Student: The target is dihydrofolate reductase from a Verrucomicrobiales bacterium: MMLISLIVAMDRDRAIGSKAGNIPWDLPRDREFFRSYTESKWLAIGRKTYREMEGWFSGHHPIVITRQDDFEPFESRHQVASSLEKAIAMAAEAGAEELVVCGGAELYKSSLPLAEQLRLTRVDTNTGGELRFPDFETLGEWSLQRSESHPADHSNTFATTFEFWKKNN

The starting minibinder is: SEEEKLEKQLEAVKKEKAKVMSSKRSTLRELMDDLKKGKSTEDLLIALIEFIIRIDSKFDKRIEKKKKKIKEVKESQ

This is the structural model for those sequences.
Amino acid sequence: MMLISLIVAMDRDRAIGSKAGNIPWDLPRDREFFRSYTESKWLAIGRKTYREMEGWFSGHHPIVITRQDDFEPFESRHQVASSLEKAIAMAAEAGAEELVVCGGAELYKSSLPLAEQLRLTRVDTNTGGELRFPDFETLGEWSLQRSESHPADHSNTFATTFEFWKKNN
Amino acid sequence: SEEEKLEKQLEAVKKEKAKVMSSKRSTLRELMDDLKKGKSTEDLLIALIEFIIRIDSKFDKRIEKKKKKIKEVKESQ
């Protein structure tokens, strides 16, 4: 059975970006975690987020979620799906054990009801960004499994807390 | 109150299920059309159906858990 996981970094107000697309932080620790966690995995990723990641992919299996018929991915091996549900079916049929949802905001919103795991980075700042991760705690259906805090340092401008959440049985 | 909070949560899960079911129907229609045009495979359709069955079962379990909790709260008062 394929698991659906979300991976996301958000500020204190759950902001994950803005319409301008800028991510206002440079956090090597979070980038390193993202690369380590996603290595060789199947990814569900929105068109805008995918474009921002040009040059990032190597052994990954991205499926770009877009209704744009003529979308051309960076590599011919990268796949395109018109909906999250099609991407899920594609990954499952290929034998994927996990599909990692990497954003953006609309994809997080549509995938959260389907997800069983959440890899959340809380960034200790407020960006004012208008695109937000859903307030997943309001339903009382998620349990924090692990939490690891890191202070700001020379390379990481803001303190971060890495959290692993599982959906309750 | 705790009961009011749980009832609000139950209604939210029901709305969530309705959204997911609507999206599933739309995707099924698209995939069936693609299959007729030779743009898809039977294995992809089977994978989608298996996923739909799994998700439907999970929503039902979530709804039943909320209903059971609400009943327990009502009976404790």

Tutor: All structures and outcomes here are computed predictions, not measurements.

Student: The first variant changes the binder's second helix: Arg54 to Phe and Arg62 to Tyr. Arg54 touches the target's Met1 and hydrogen-bonds to its Met2 backbone; Arg62 salt-bridges its Glu141. Which way does affinity move?

Tutor: Sharply downward, in the prediction, with no reliable placement on the target. Losing the Arg62 charge pair may contribute.

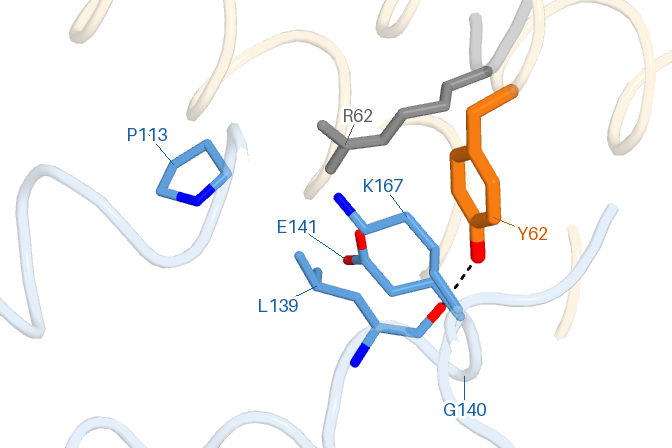
Arg62 to Tyr near target Glu141 and Lys167, with the old side chain gray, the new one orange and target residues blue. In every panel, a dashed line is a polar contact in that particular model; some don't hold up in repeat predictions, and the text doesn't count them.

Student: In the first helix, Glu16 to Leu and Asp34 to Glu alter a contact with target Pro113 and a salt bridge to target Lys86. What is expected?

Tutor: Binding is likely much impaired, and the pose is uncertain. The contacts don't explain why.

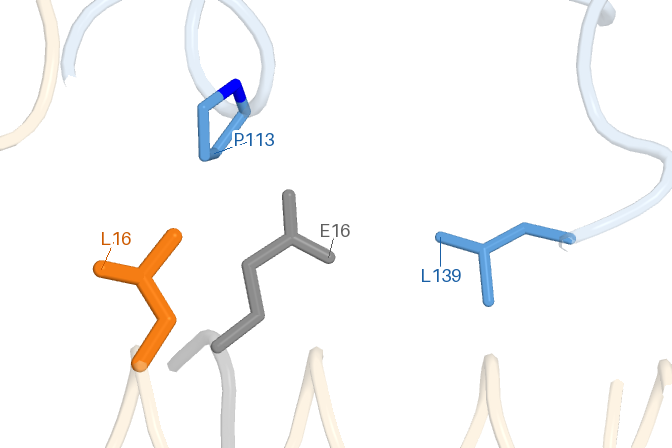
Glu16 to Leu near target Pro113 and Leu139, overlaid on the earlier pose.

Student: Take Asp34 to Leu, removing that bridge, and Leu44 to Val, where the second helix meets target Ala89 and Met90. This variant and the running best bind about equally: true or false?

Tutor: True, as predicted. But the binder sits differently and neither new residue keeps a steady contact, so the originals may still matter in the earlier pose.

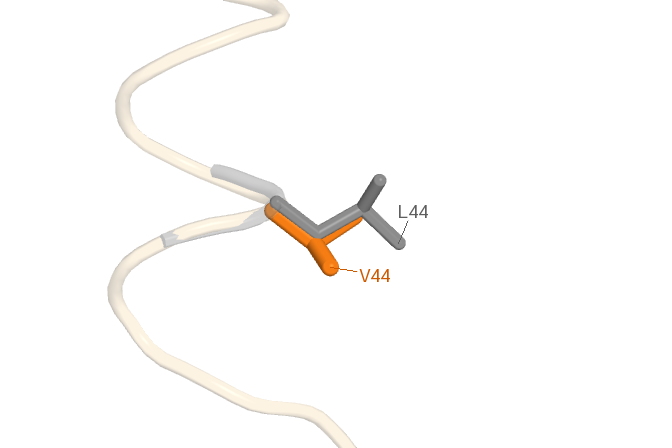
Leu44 to Val, with the old binder overlaid on the new pose.

Student: Gln9, in the first helix, hydrogen-bonds to the target's Thr138 backbone; Phe51, in the second, rests on its Ile4, Ile88 and Leu114. Are Gln9 to Arg and Phe51 to Leu harmful or helpful?

Tutor: Very harmful, computationally, leaving no dependable pose. Leucine may underfill that hydrophobic patch, though Arg9 could share the blame.

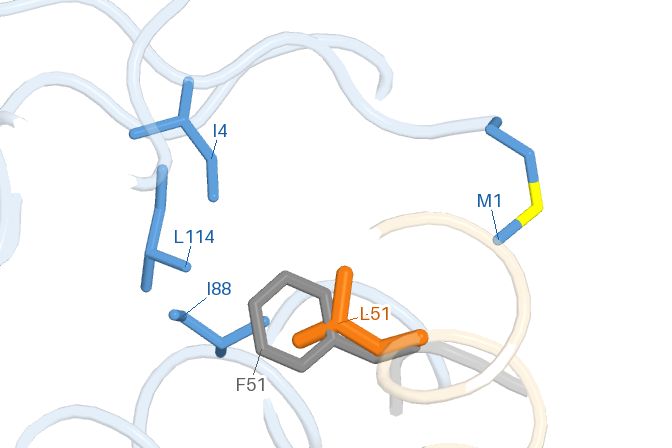
Phe51 to Leu near target Ile4, Ile88 and Leu114.

Student: Is binding better with Asp34 to Ser and Leu48 to Lys? Asp34 pairs with target Lys86, and Leu48, in the second helix, lies against target Glu85 and Ala89.

Tutor: No, it is predicted to be far worse, without a settled pose. Burying a charge against Ala89 could be costly.

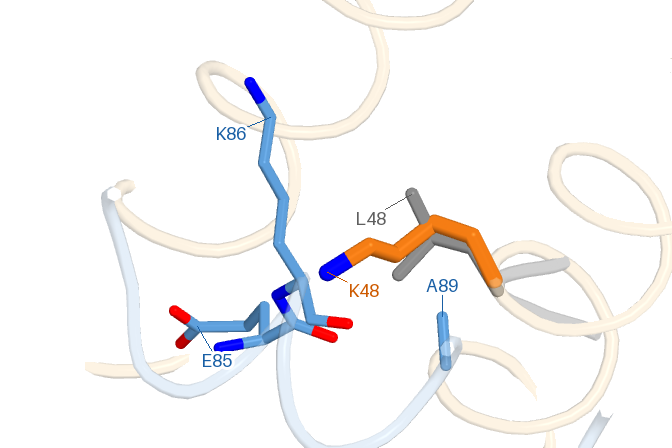
Leu48 to Lys near target Glu85, Lys86 and Ala89, overlaid on the earlier pose.

Student: How do Lys58 to Arg and Arg62 to Tyr alter recognition? These second-helix residues form salt bridges with target Glu116 and Glu141, respectively.

Tutor: Modelled recognition worsens greatly, and no trustworthy pose emerges. Tyr62 recurs from the first variant, making it a suspect.

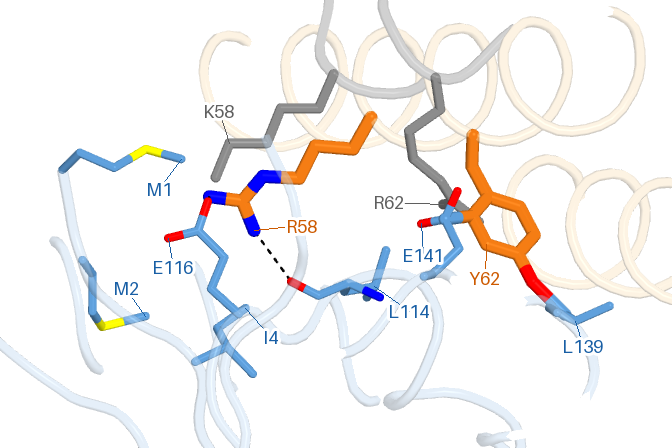
Lys58 to Arg and Arg62 to Tyr near target Glu116 and Glu141.

Student: Leu31, in the first helix, grazes target Lys86; Ala47, in the second, meets target Ala89 and Glu93. Where does affinity go with Leu31 to Glu and Ala47 to Tyr?

Tutor: Predicted affinity drops steeply. Glu31 pairs with Lys86 and Tyr47 reaches target Ile88, Ala89 and Ala92, but the binder's Gln9, Val20 and Ser23 lose contacts. The bulky ring may shift the helices.

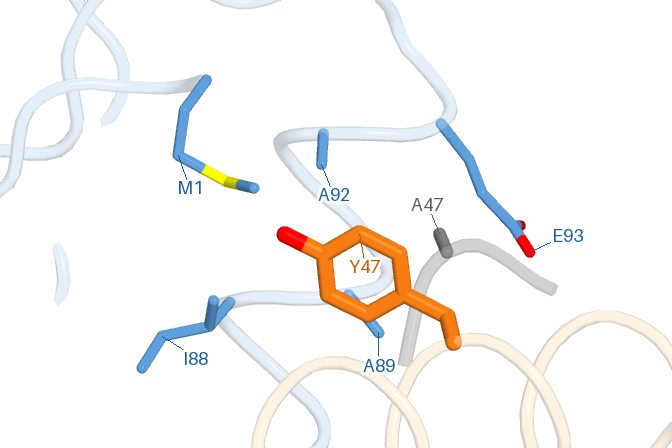
Ala47 to Tyr near target Ile88, Ala89 and Ala92.

Student: What is expected of Val13 to Ile and Arg54 to Ala? Val13, in the first helix, brushes target Leu139 and Glu141; Arg54 contacts target Met1 and Met2.

Tutor: Likely comparable binding, so the starting design stays. Ile13 only skims Glu141, and Ala54 still touches Met1. The lost hydrogen bond to Met2 seems dispensable.

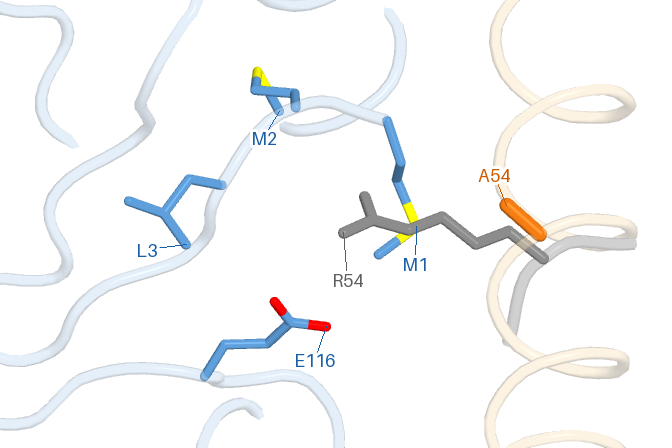
Arg54 to Ala near target Met1 and Met2.

Student: Glu30 to Asp shortens a first-helix partner of target Lys86, and Phe51 to Met replaces the ring on the hydrophobic patch. Is it true that binding stays about equal?

Tutor: False; predicted binding is far worse, with no clear pose. Aspartate may not reach, or flexible methionine may fill the patch poorly.

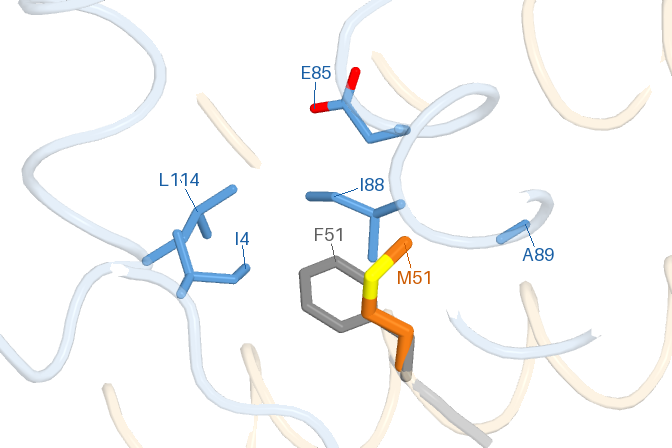
Phe51 to Met near target Ile4, Ile88 and Leu114, overlaid on the earlier pose.

Student: Asp43, in the second helix, presses against the like-charged target Glu93. Is Asp43 to Ser harmful or helpful alongside Arg54 to Ala, beside target Met1?

Tutor: Helpful, by prediction, and this becomes the running best. Ser43 hydrogen-bonds to Glu93, while the binder's Lys24 gains a salt bridge to target Glu85. Since Ala54 appeared in a neutral variant, relieving the repulsion is the likelier cause, though it isn't isolated.

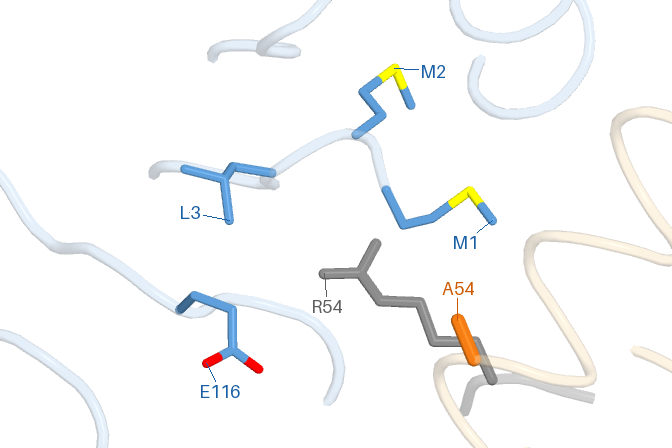
Arg54 to Ala beside target Met1, Met2 and Leu3.

Student: Does that design bind better with Glu50 to Asp and Arg62 to Trp? Glu50, in the second helix, has no stable target partner; Arg62 pairs with target Glu141.

Tutor: No, the prediction is worse. Asp50 also lacks a partner. Trp62 lies against Glu141 but cannot pair with its charge, and the binder's Lys66 loses its bridge there too, plausibly explaining the decline.

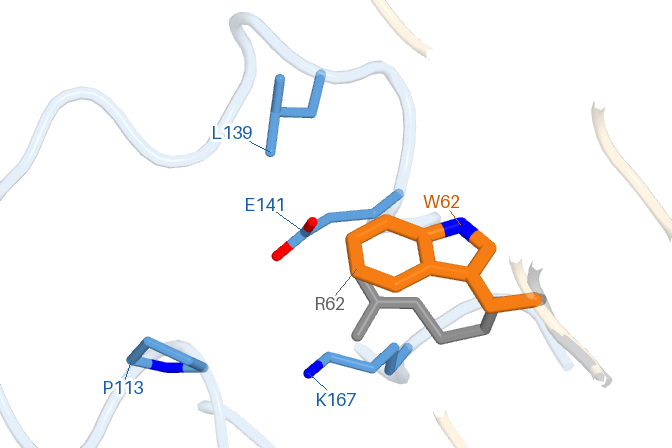
Arg62 to Trp near target Glu141 and Lys167.

Student: How is recognition altered by Glu50 to Phe, at that unpartnered position, and Lys58 to Glu, opposite target Glu116?

Tutor: It worsens greatly in the model. Phe50 finds no partner, and Glu58 only brushes target Met1. Reversing the charge probably turns attraction to Glu116 into repulsion.

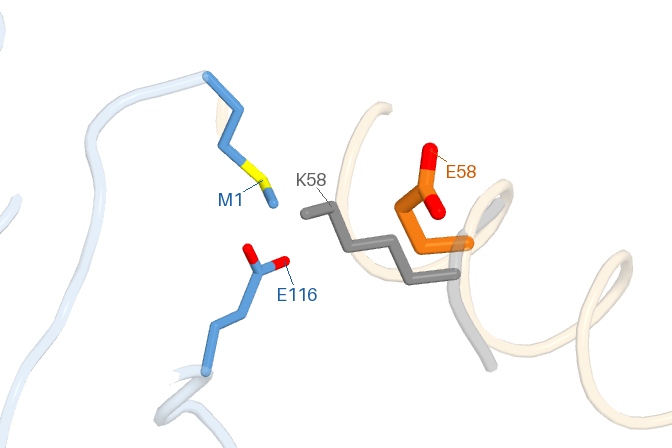
Lys58 to Glu near target Met1 and Glu116.

Student: Leu44 now touches target Ala89, Met90 and Glu93, with a backbone hydrogen bond to the last. Which way does affinity move with Leu44 to Tyr plus Glu50 to Met?

Tutor: Far downward, as computed. Tyr44 loses Ala89 and the hydrogen bond, while Met50 stays unengaged. The ring may fit this spot less well than leucine.

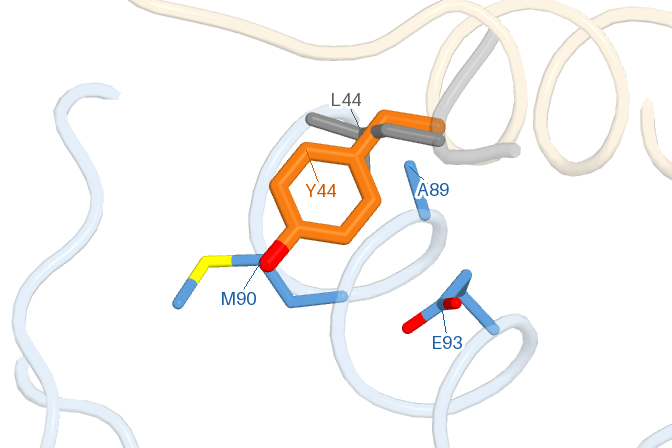
Leu44 to Tyr near target Ala89, Met90 and Glu93.

Student: What is expected from Thr27 to Gly and Lys67 to Arg? Thr27, in the first helix, leans on target Glu85; Lys67, in the second, makes no lasting target contact.

Tutor: Likely improved binding, and both carry into the running best. Gly27 hardly meets Glu85, the binder's Arg67 stays unpartnered, and its Glu30 gains a hydrogen bond to target Ser82. The contacts offer no clear explanation.

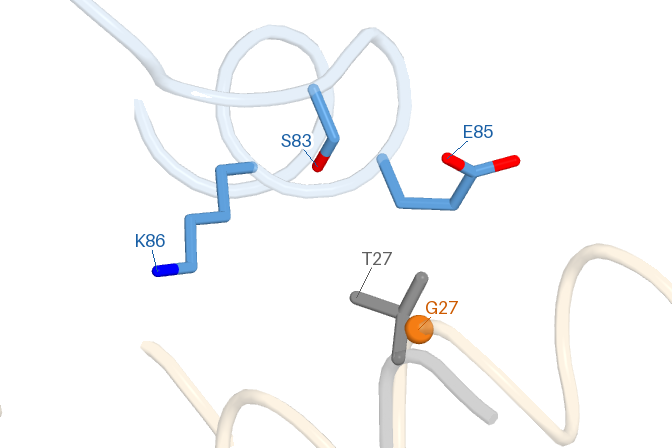
Thr27 to Gly near target Ser83, Glu85 and Lys86.

Student: Leu44 to Gly removes the side chain on target Ala89 and Met90; Lys58 to Arg changes target Glu116's partner. They bind about as well as the running best: true or false?

Tutor: False; predicted binding is worse. Arg58 keeps the bridge and adds a hydrogen bond to the target's Leu114 backbone, but Gly44 makes little contact. Lost packing and glycine's weak helix preference may be responsible.

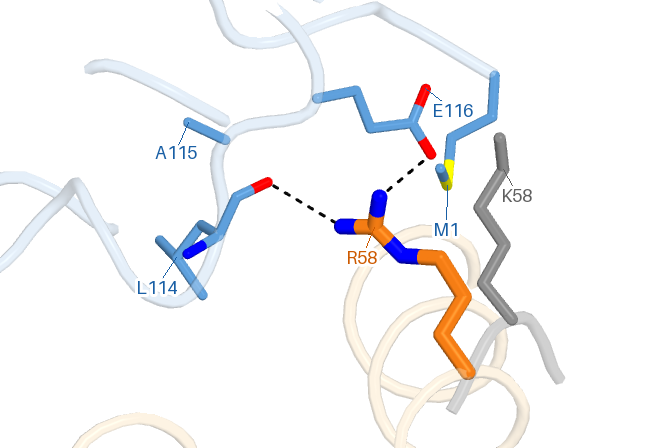
Lys58 to Arg near target Leu114 and Glu116.

Student: Are Glu30 to Tyr and Arg62 to Thr harmful or helpful? Glu30 now bridges to the target's Arg67 and Lys86, and Arg62 to its Glu141.

Tutor: Predicted to be very harmful. Neither replacement holds a steady contact, probably because both give up charge pairing.

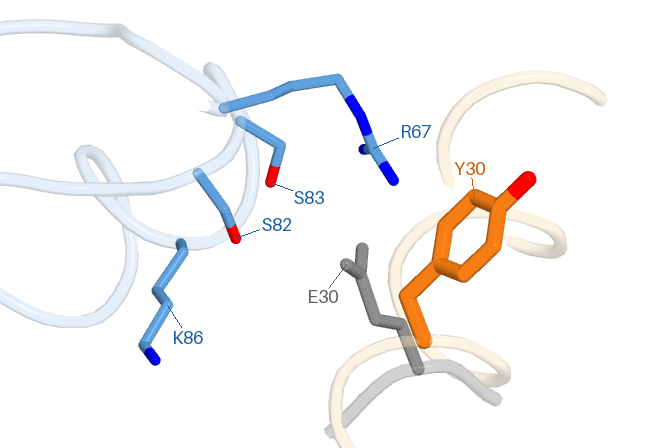
Glu30 to Tyr near target Arg67, Ser82 and Lys86.

Student: Is binding better with Leu48 to Asn and Phe51 to Asp? Leu48 now only grazes target Glu85 and Ala89, while Phe51 covers target Met1, Ile4 and Ile88.

Tutor: No, far worse in the prediction, with no credible pose. Polar groups would likely shed water here without finding partners.

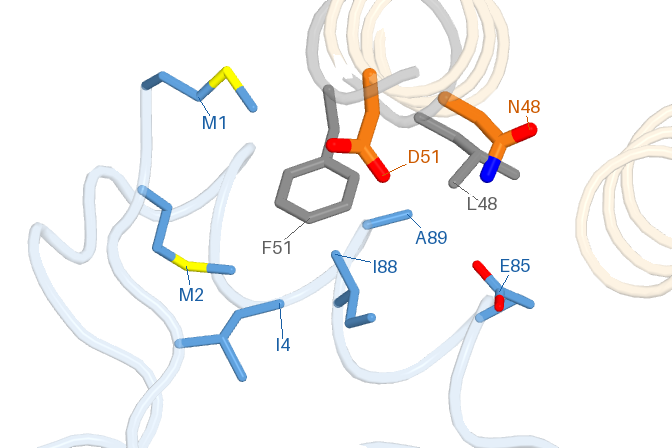
Leu48 to Asn and Phe51 to Asp near target Ile4, Ile88 and Ala89.

Student: In the first helix, Ser23 hydrogen-bonds to target Glu85; Lys24 salt-bridges it and touches target Leu114. How do Ser23 to Asn and Lys24 to Phe alter recognition?

Tutor: Predicted recognition improves greatly, and both are kept. The polar links go, but both residues rest against Glu85, and Phe24 also covers target Ile88 and Leu114. Extra hydrophobic burial probably helps, though Asn23 may contribute.

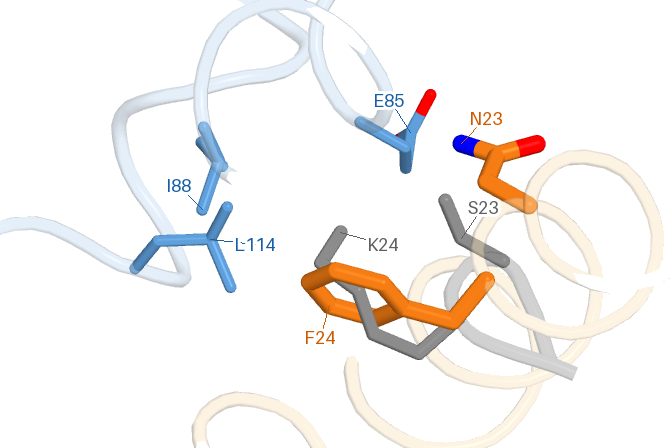
Ser23 to Asn and Lys24 to Phe near target Glu85, Ile88 and Leu114.

Student: Which design is best overall?

Tutor: That last variant, predicted to bind far better than the start. It carries Asn23, Phe24, Gly27, Ser43, Ala54 and Arg67: SEEEKLEKQLEAVKKEKAKVMSNFRSGLRELMDDLKKGKSTESLLIALIEFIIAIDSKFDKRIEKKRKKIKEVKESQ

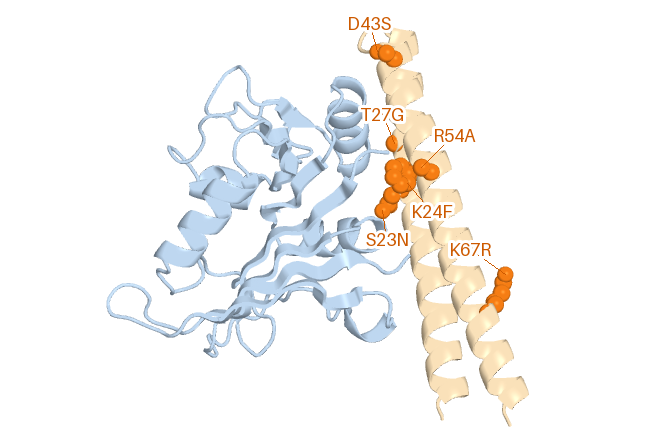
The final complex, with the target pale blue, the binder pale orange and side chains differing from the start as orange spheres.

Student: What does this target want from a binder?

Tutor: The predictions favor phenylalanines at binder positions 24 and 51, over the target's patch of Ile4, Ile88 and Leu114. They favor leucines at 44 and 48 and a small residue at 47, along the target helix bearing Ala89. Around that core, they prefer positive charges at 58 and 62 facing target Glu116 and Glu141, glutamate at 30 facing target Arg67, and neutral serine at 43 beside target Glu93.

They disfavor polar residues at 48 and 51, tyrosine at 44 or 47, and lost or reversed charges at 30, 58 and 62. Because substitutions come in pairs, each single-position preference remains an inference.